Nanobody designs against a YgjP-like metallopeptidase domain

The surface this nanobody covered on its target, a YgjP-like metallopeptidase domain-containing protein, stretched from a loop near the N-terminus, across a helical face of acidic and hydrophobic side chains, to a basic loop carrying a tryptophan. All structures and binding outcomes described here were computed from a model of the interface, and none was measured.

Target sequence, which may be one domain of the protein: MKKSATPDWEPLEETVPFDLFKAEVQAWAQRLEVTPHEIHLRPMKRKWASCSSRGRLTFDTELLRQPAEFRREVIVHELLHLKVPNHGPLFKALLRAYLASDS

Starting nanobody, 116 residues: QVQLQESGGGLVQPGGSLRLSCAASGDIFSIWSMGWYRQSPGKQRELVATISGKGRTEHVYSVKGRFTISRENAKNAWYLQMNSLKPEDTGVYYCHATSLTFDRSWGQGTQVTVSS

Here is the predicted structure of the unmutated complex.
């Protein structure tokens, strides 16, 4: 039987409790020096997350069952909208910088 | 916008195999990651497997060792190889794409029925 540190595929993690997810969002918010007004979960069909003009972040409930690295990418992406509302060059540069510095 | 079309579903006996295909068209260069979901009768749609832009794959525990997600960049196609199929794998399988801006796109689904 073959057991390796890097199999051809990896099992997905169990569902992350919402309190842990919310703590992760707030830890990244502090690192990005932003303050979301509200953090919500609801089923979404066409997006993983959204950010209102008043700072309400909404995330799709399925995000809690996604890989941790993917979840981190979504969190950082949405929090950056509190600083930079458009996906222009500044947004892309900041996103790349924050995701790379965590490596 | 990305359009996704699944194929390869069908009726198979327990222990059999199927290979699902997902062809992507439209704004294919905006695809960040791909996944397969399934919806069994009477249940909610659930994730089965994902593959990142870098090729890292992940699968849910219930399909561990039996299903493999893969991609063929030259054809803009993704696959789900399903081996050792069980009746509980019966359902509609959906291809799913996440864009660079984290928008989600869905295919129409392909039926897989595992029955003796």
């Amino acid at each position: 039987m073959k057991k390796s540190a890097t199999p051809d595929w990896e099992p997905l993690e169990e569902t992350v409790p919402f309190d842990l997810f919310k703590a992760e969002v707030q830890a990244w918010a502090q690192r990005l020096e932003v303050t979301p007004h509200e953090i919500h979960l609801r089923p979404m069909k066409r997006k993983w997350a959204s950010c209102s003009s008043r700072g309400r972040l909404t995330f799709d409930t399925e995000l809690l069952r996604q890989p941790a690295e993917f979840r981190r990418e979504v969190i950082v992406h949405e929090l950056l909208h509190l600083k930079v509302p458009n996906h222009g060059p500044l947004f892309k540069a900041l996103l790349r910088a924050y995701l790379a510095s965590d490596s | 916008q990305v359009q996704l079309q699944e194929s390869g579903g069908g009726l198979v006996q327990p222990g059999g195999s199927l290979r699902l295909s997902c062809a992507a068209s439209g704004d294919i260069f905006s695809i960040w990651s791909m996944g397969w979901y399934r919806q069994s009768p009477g249940k909610q749609r659930e994730l089965v497997a994902t593959i990142s832009g870098k090729g890292r794959t992940e699968h849910v525990y219930s399909v561990k060792g039996r299903f493999t997600i893969s991609r063929e960049n030259a054809k803009n196609a993704w696959y789900l190889q399903m081996n050792s199929l069980k009746p509980e794998d019966t359902g509609v399988y959906y291809c799913h794409a996440t864009s660079l801006t984290f928008d989600r796109s869905w295919g129409q689904g392909t039926q897989v029925t595992v029955s003796s």

Residues are numbered sequentially along each chain, without an antibody numbering scheme. In the starting model, the binder's CDR3 lay along target residues Met44 to Trp48, CDR1 met the helix bearing Phe70 and Glu73, and CDR2 reached the N-terminal loop around Glu10. Each candidate was made from the current lead, initially this starting design, and compared with it.

The first candidate, R56S, replaced a CDR2 arginine that formed a salt bridge with the target's Glu10. The swap was predicted to be harmless, and the lead stayed as it was. Serine made no lasting contact, and the binder's Tyr37 also left target Glu62. The bridge probably contributed little, as is common when water competes for both charges.

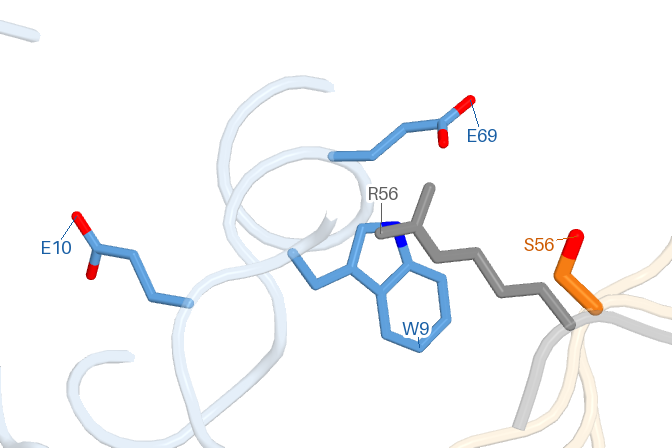
R56S near target Trp9, Glu10 and Glu69, with the old side chain in gray, the new one in orange and target residues in blue. Each close-up shows one of several predicted models, with close polar atoms joined by dashes; some don't hold up in repeat predictions, and the text doesn't count them.

E58H changed a CDR2 glutamate that rested against target Leu12 and Pro67, close to the like charge of Glu10. Predicted affinity increased, and this became the current lead. Histidine kept the contacts with Leu12 and Pro67 and settled against Glu10 too, although binder Tyr37 lost touch with Glu62. The likely benefit was relief of repulsion between acids, using a ring that could still cover the nonpolar neighbors.

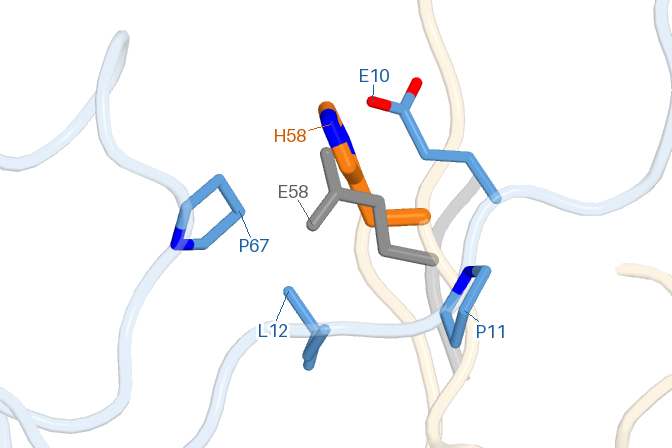
E58H beside target Glu10, Pro11, Leu12 and Pro67.

In CDR3, T101N exchanged a threonine that leaned on the target's His87. Predicted binding was essentially unchanged, so the swap was not kept. Asparagine lay against the same histidine, suggesting that either small polar side chain could fill this role.

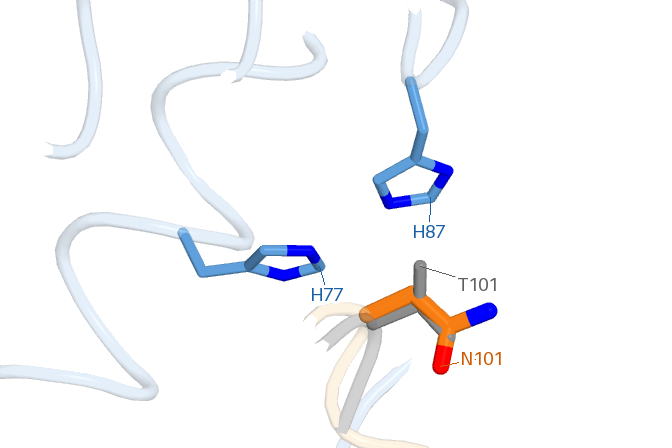
T101N with target His77 and His87.

H58R/F102Y altered both CDR2 and CDR3. The binder's His58 had touched target Glu10, Leu12 and Pro67. Its Phe102 had sat among target Trp48, Phe70, Glu73, Val74 and His77, with a main-chain hydrogen bond to Trp48. This candidate was predicted to bind more weakly and was set aside. Arg58 gained salt bridges to Glu10 and Glu69, and Tyr102 hydrogen-bonded to Glu73, while the binder's Trp32 lost both its hydrogen bond and its packing with Glu73. The new polar contacts apparently did not cover their costs, but this pair alone could not show which swap was responsible.

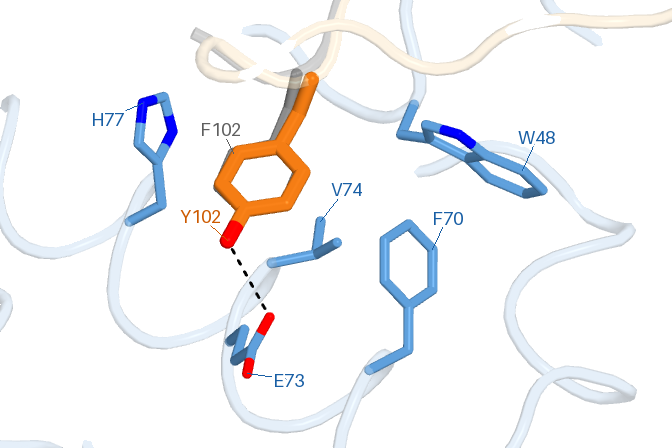
The F102Y swap among target Trp48, Phe70, Glu73, Val74 and His77.

H59F replaced a CDR2 histidine that lay against target Trp9 and formed backbone hydrogen bonds with Glu10 and Leu12. Predicted affinity held steady, as did the lead. Phenylalanine preserved all these contacts, and binder Tyr37 returned to Glu62. Either ring seemed able to cover Trp9 while leaving the main chain in place.

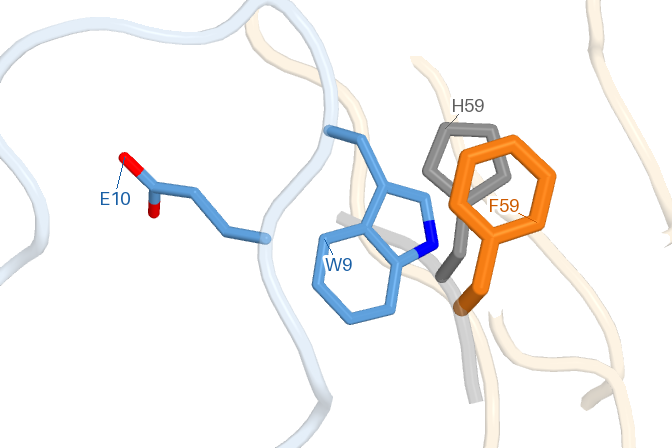
H59F next to target Trp9 and Glu10.

F102I put a branched aliphatic residue in place of the CDR3 phenylalanine in the pocket between target Trp48 and the helix. It was predicted to be harmless, though no improvement on the lead. Isoleucine retained the backbone bond and the packing with Trp48, Val74 and His77, trading Phe70 and Glu73 for Ala49 and Glu78. Binder Trp106 lost its hydrogen bond to the backbone of target Lys45. The pocket did not appear to require an aromatic ring.

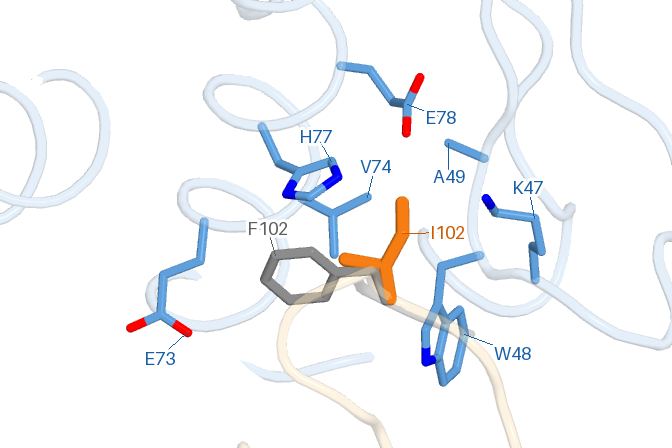
F102I amid target Lys47, Trp48, Ala49, Glu73, Val74, His77 and Glu78.

The next candidate, H59R/F102V, changed the histidine on target Trp9 together with that same pocket phenylalanine. Predicted affinity decreased, and neither swap was carried forward. Arg59 still touched Trp9, but its backbone bonds to Glu10 and Leu12 were gone. Val102 held the backbone bond to Trp48 yet packed only against Val74 and His77, and binder Trp106 again released Lys45. New contacts from binder Ser33, Leu100 and Asp103 to target Phe70, His77 and Lys47, respectively, did not make up the difference. An underfilled pocket, a loosened CDR2, or both could explain the result.

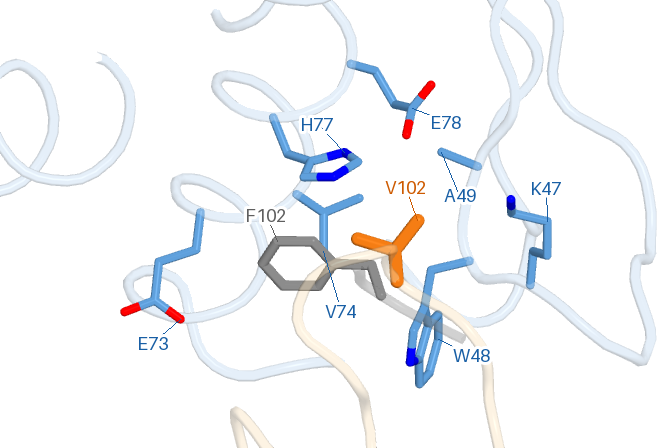
The F102V swap with target Lys47, Trp48, Ala49, Glu73, Val74, His77 and Glu78.

T101R/R104K made two changes in CDR3. Binder Thr101 had rested on target His87. Binder Arg104 had run along target Arg46, Lys47 and Trp48, hydrogen-bonding to the backbone at Met44 and Arg46 and forming a salt bridge with Asp60. The pair was predicted to bind more tightly and became the current lead. Arg101 added a hydrogen bond to His87 and Lys104 reproduced the old arginine's contacts, while binder Trp106 lost its bond to Lys45. The longer reach at 101 may have helped, or lysine may have fitted better at 104, but neither swap was tried alone.

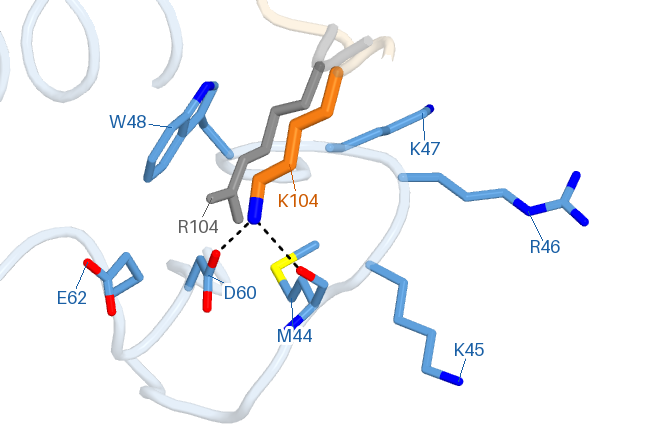
The R104K swap alongside target Met44, Lys45, Arg46, Lys47, Trp48, Asp60 and Glu62.

F102P introduced proline where the binder's phenylalanine filled the pocket and paired with the backbone of target Trp48. It was predicted to be very harmful and was discarded. The model could not place this binder reliably, so no new contacts could be read. Proline has no backbone NH and restricts the shape of a loop, which plausibly broke the pairing with Trp48 while also leaving much of the pocket empty.

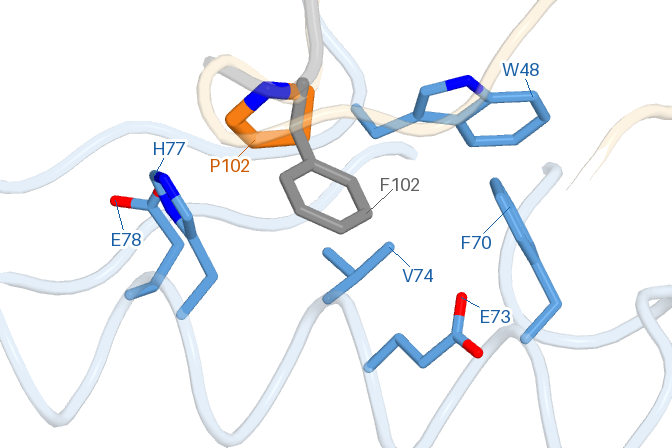
F102P with target Trp48, Phe70, Glu73, Val74, His77 and Glu78.

In CDR2, S52R/R56Y replaced a serine that only grazed target Glu69 and an arginine that, in the current lead, formed a salt bridge with Glu69. Predicted affinity decreased, leaving the lead in place. Arg52 bridged to Glu69 and Glu73 but came near the target's positive Arg72, and Tyr56 lay against Glu69 with a hydrogen bond. Binder Trp32 and Asp103 also picked up target Leu95 and Lys47, respectively. Repulsion from Arg72 or the cost of fitting bulkier residues may have outweighed these additions, although the two swaps could not be judged separately.

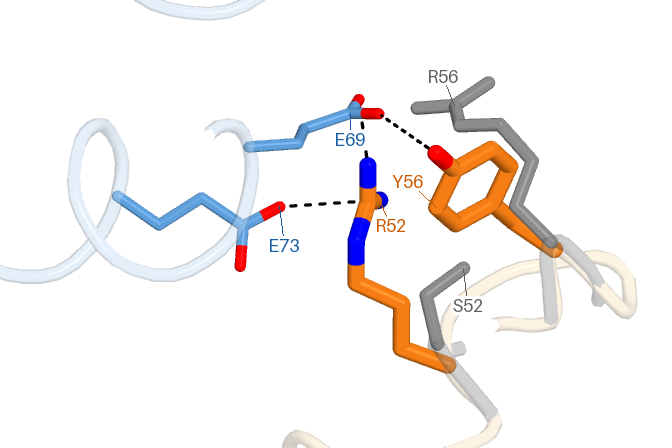
S52R/R56Y facing target Glu69 and Glu73.

S33F enlarged a CDR1 serine that had only brushed the target's Phe70. The candidate was predicted to bind more weakly and was dropped. The new ring pressed against Glu69, Phe70 and Glu73, and binder Asp103 gained contact with target Lys47. More contact need not mean a better fit: the ring may have screened the glutamates from water without offering them a polar partner.

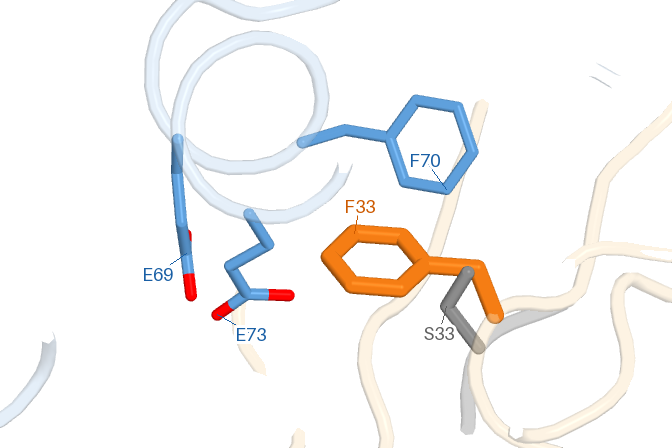
S33F against target Glu69, Phe70 and Glu73.

T98H/D103F changed a CDR3 threonine that hydrogen-bonded to target Trp48 and packed against Trp48 and Phe70, along with an aspartate in slight contact with target Arg46 and Lys47. Predicted affinity decreased sharply, and the pair was rejected. No dependable binding arrangement emerged. Histidine may have been too large for the threonine's place, or removing an acid beside the basic loop may have been costly, but the effects could not be separated.

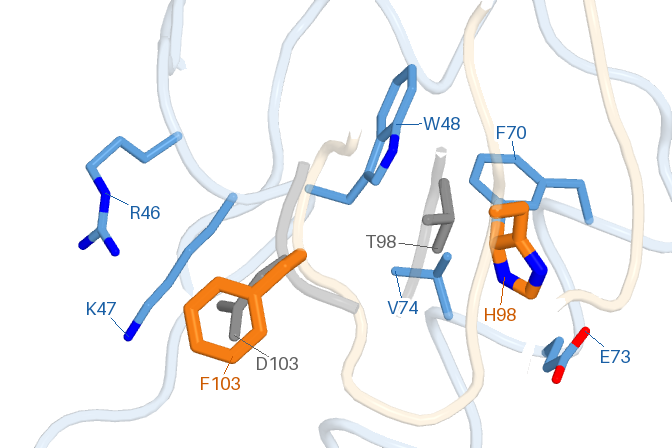
T98H/D103F with target Arg46, Lys47, Trp48, Phe70, Glu73 and Val74.

F102M offered a flexible side chain in place of the ring lodged between target Trp48 and the helix. The swap was predicted to be harmless, and the lead kept its phenylalanine. Methionine maintained the backbone bond and touched Trp48, Val74 and His77, giving up Phe70 and Glu73. Binder Trp32 reached target Leu95, and binder Leu100 and Arg101 gained backbone hydrogen bonds to His77 and Lys47, respectively. As with isoleucine, a sizable nonpolar side chain seemed sufficient.

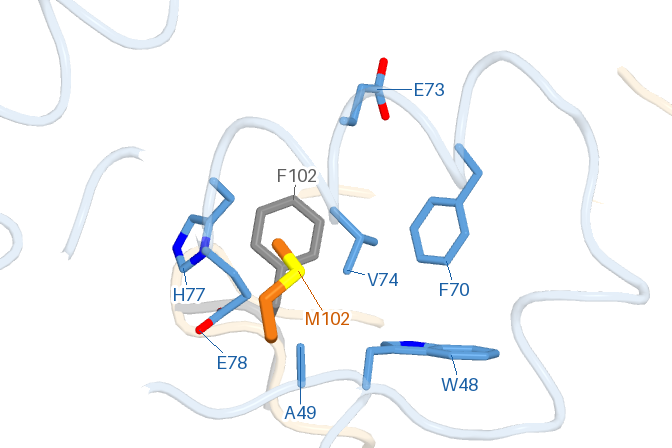
F102M surrounded by target Trp48, Ala49, Phe70, Glu73, Val74, His77 and Glu78.

F102Y, now on its own, added a hydroxyl to the binder ring that touched target Trp48, Phe70, Glu73, Val74 and His77. It was predicted to be harmful and was not adopted. Tyrosine kept all the phenylalanine's contacts and added a hydrogen bond to Glu73, so no lost contact explained the result. Stripping water from the hydroxyl in a largely nonpolar pocket may have cost more than the bond returned. This swap could therefore account for the earlier H58R/F102Y result, leaving the effect of Arg58 unresolved.

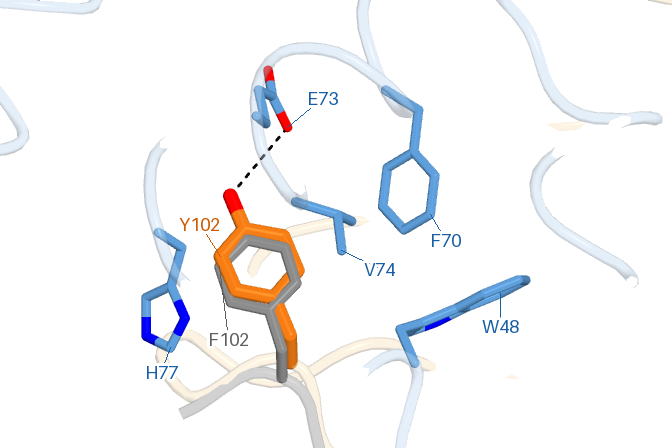
F102Y among target Trp48, Phe70, Glu73, Val74 and His77.

K104L replaced the CDR3 lysine that lay along the target's basic loop, bonded to the backbone at Met44 and Arg46, and paired with Asp60. The candidate was predicted to bind much more weakly and was abandoned. Its position on the target was too uncertain to assign contacts. Leucine can form neither a salt bridge nor a side-chain hydrogen bond, which suggests that the charged tip shared by lysine and arginine anchored this end of CDR3.

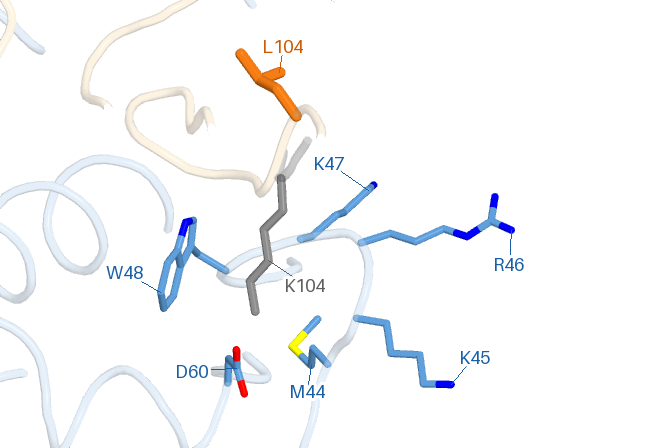
K104L laid onto the earlier design's pose, with target Met44, Lys45, Arg46, Lys47, Trp48 and Asp60.

L100E put an acid in place of a CDR3 leucine that scarcely reached target His77. Predicted affinity increased, making this the current lead. Glutamate formed a salt bridge with Lys92 on a target helix, and binder Trp32 gained contact with Leu95. A hydrophobic residue with little to cover had apparently given way to one with a charged partner. The Leu95 contact was a less convincing explanation, since it had also appeared in candidates that did not improve.

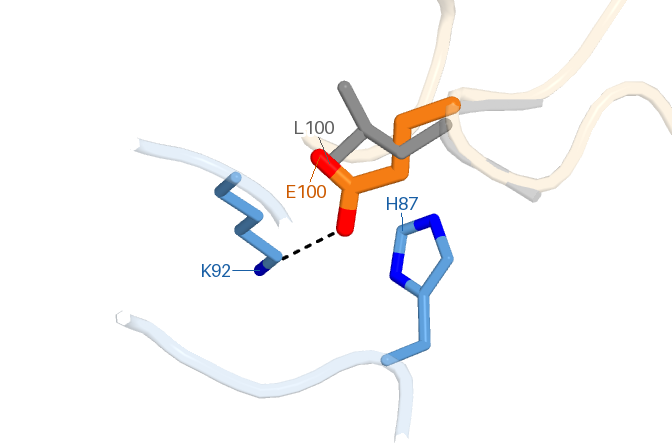
L100E near target His87 and Lys92.

F29S shrank a CDR1 phenylalanine that had no persistent contact with the target. Predicted binding stayed about the same, and the swap was left out. Serine made no stable contact either, consistent with a position outside the interface.

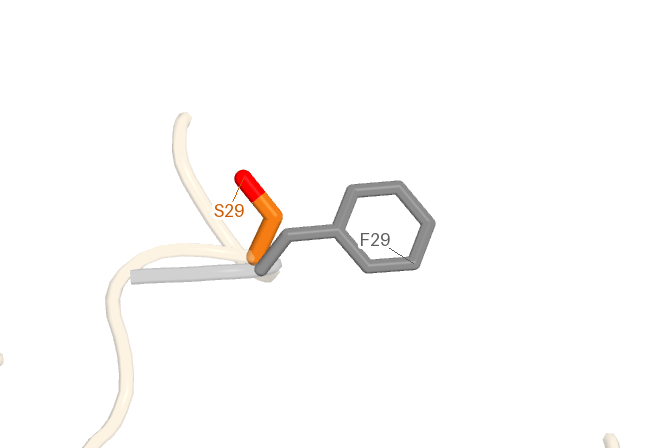
F29S, with no target residue close enough to be drawn.

T57I replaced a CDR2 threonine lying just within reach of target Asp8 and Trp9. It was predicted to be harmless but brought no gain, so the lead was retained. Isoleucine found no lasting partner, and binder Trp32 lost contact with target Leu95 and Leu99. Both position 57 and those outlying tryptophan contacts seemed to matter little.

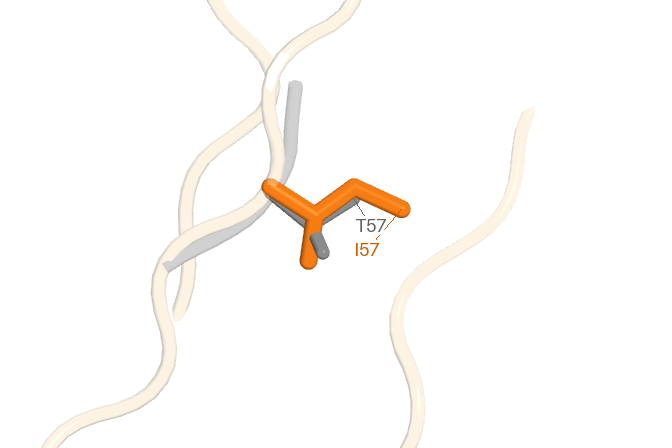
T57I with the old binder laid onto the new pose and no target residue near enough to be drawn.

The best design overall carried E58H/L100E/T101R/R104K. It was predicted to bind much more tightly than the starting nanobody, and its interface was modelled with confidence. In that model, binder His58 hydrogen-bonded to target Glu10, while Arg101 rested against His87 without the hydrogen bond seen earlier.

Final sequence: QVQLQESGGGLVQPGGSLRLSCAASGDIFSIWSMGWYRQSPGKQRELVATISGKGRTHHVYSVKGRFTISRENAKNAWYLQMNSLKPEDTGVYYCHATSERFDKSWGQGTQVTVSS

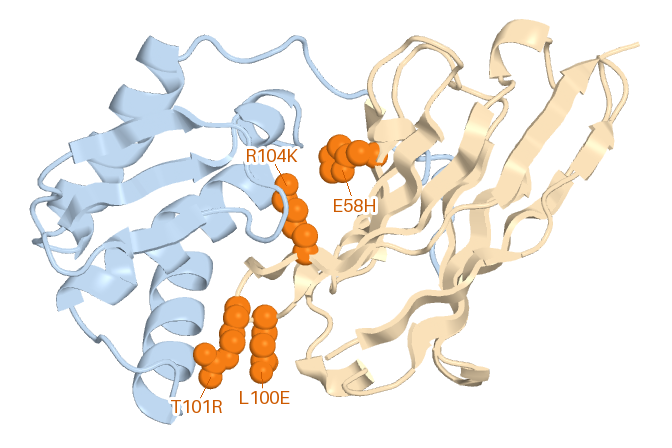
The whole final complex, with the target in pale blue, the binder in pale orange and the side chains that differ from the start as orange spheres.

For this target, the predictions favor a CDR3 whose backbone pairs with the loop at Arg46 and Trp48. Binder position 104 is best given lysine or arginine, to reach target Asp60 and the Met44 backbone. Position 102 suits a sizable nonpolar residue against Trp48, Val74 and His77, with phenylalanine, isoleucine and methionine performing alike. Glutamate at 100 is favored opposite Lys92, and histidine over glutamate at 58, beside Glu10. Arginine at 101, against His87, has support only in combination with Lys104. Binder Thr98 on Trp48, Trp32 on Glu73 and a ring at 59 on Trp9 are reasonable to preserve, though their individual importance was not established.

The predictions argue against proline or tyrosine at 102, leucine at 104 and phenylalanine at 33. They also disfavor H59R/F102V, S52R/R56Y and especially T98H/D103F, each judged only as a pair. Added contacts with target Glu69 and Glu73 repeatedly accompanied weaker predicted binding, so that acidic patch looks an unpromising place for more bulk or extra polar bonds.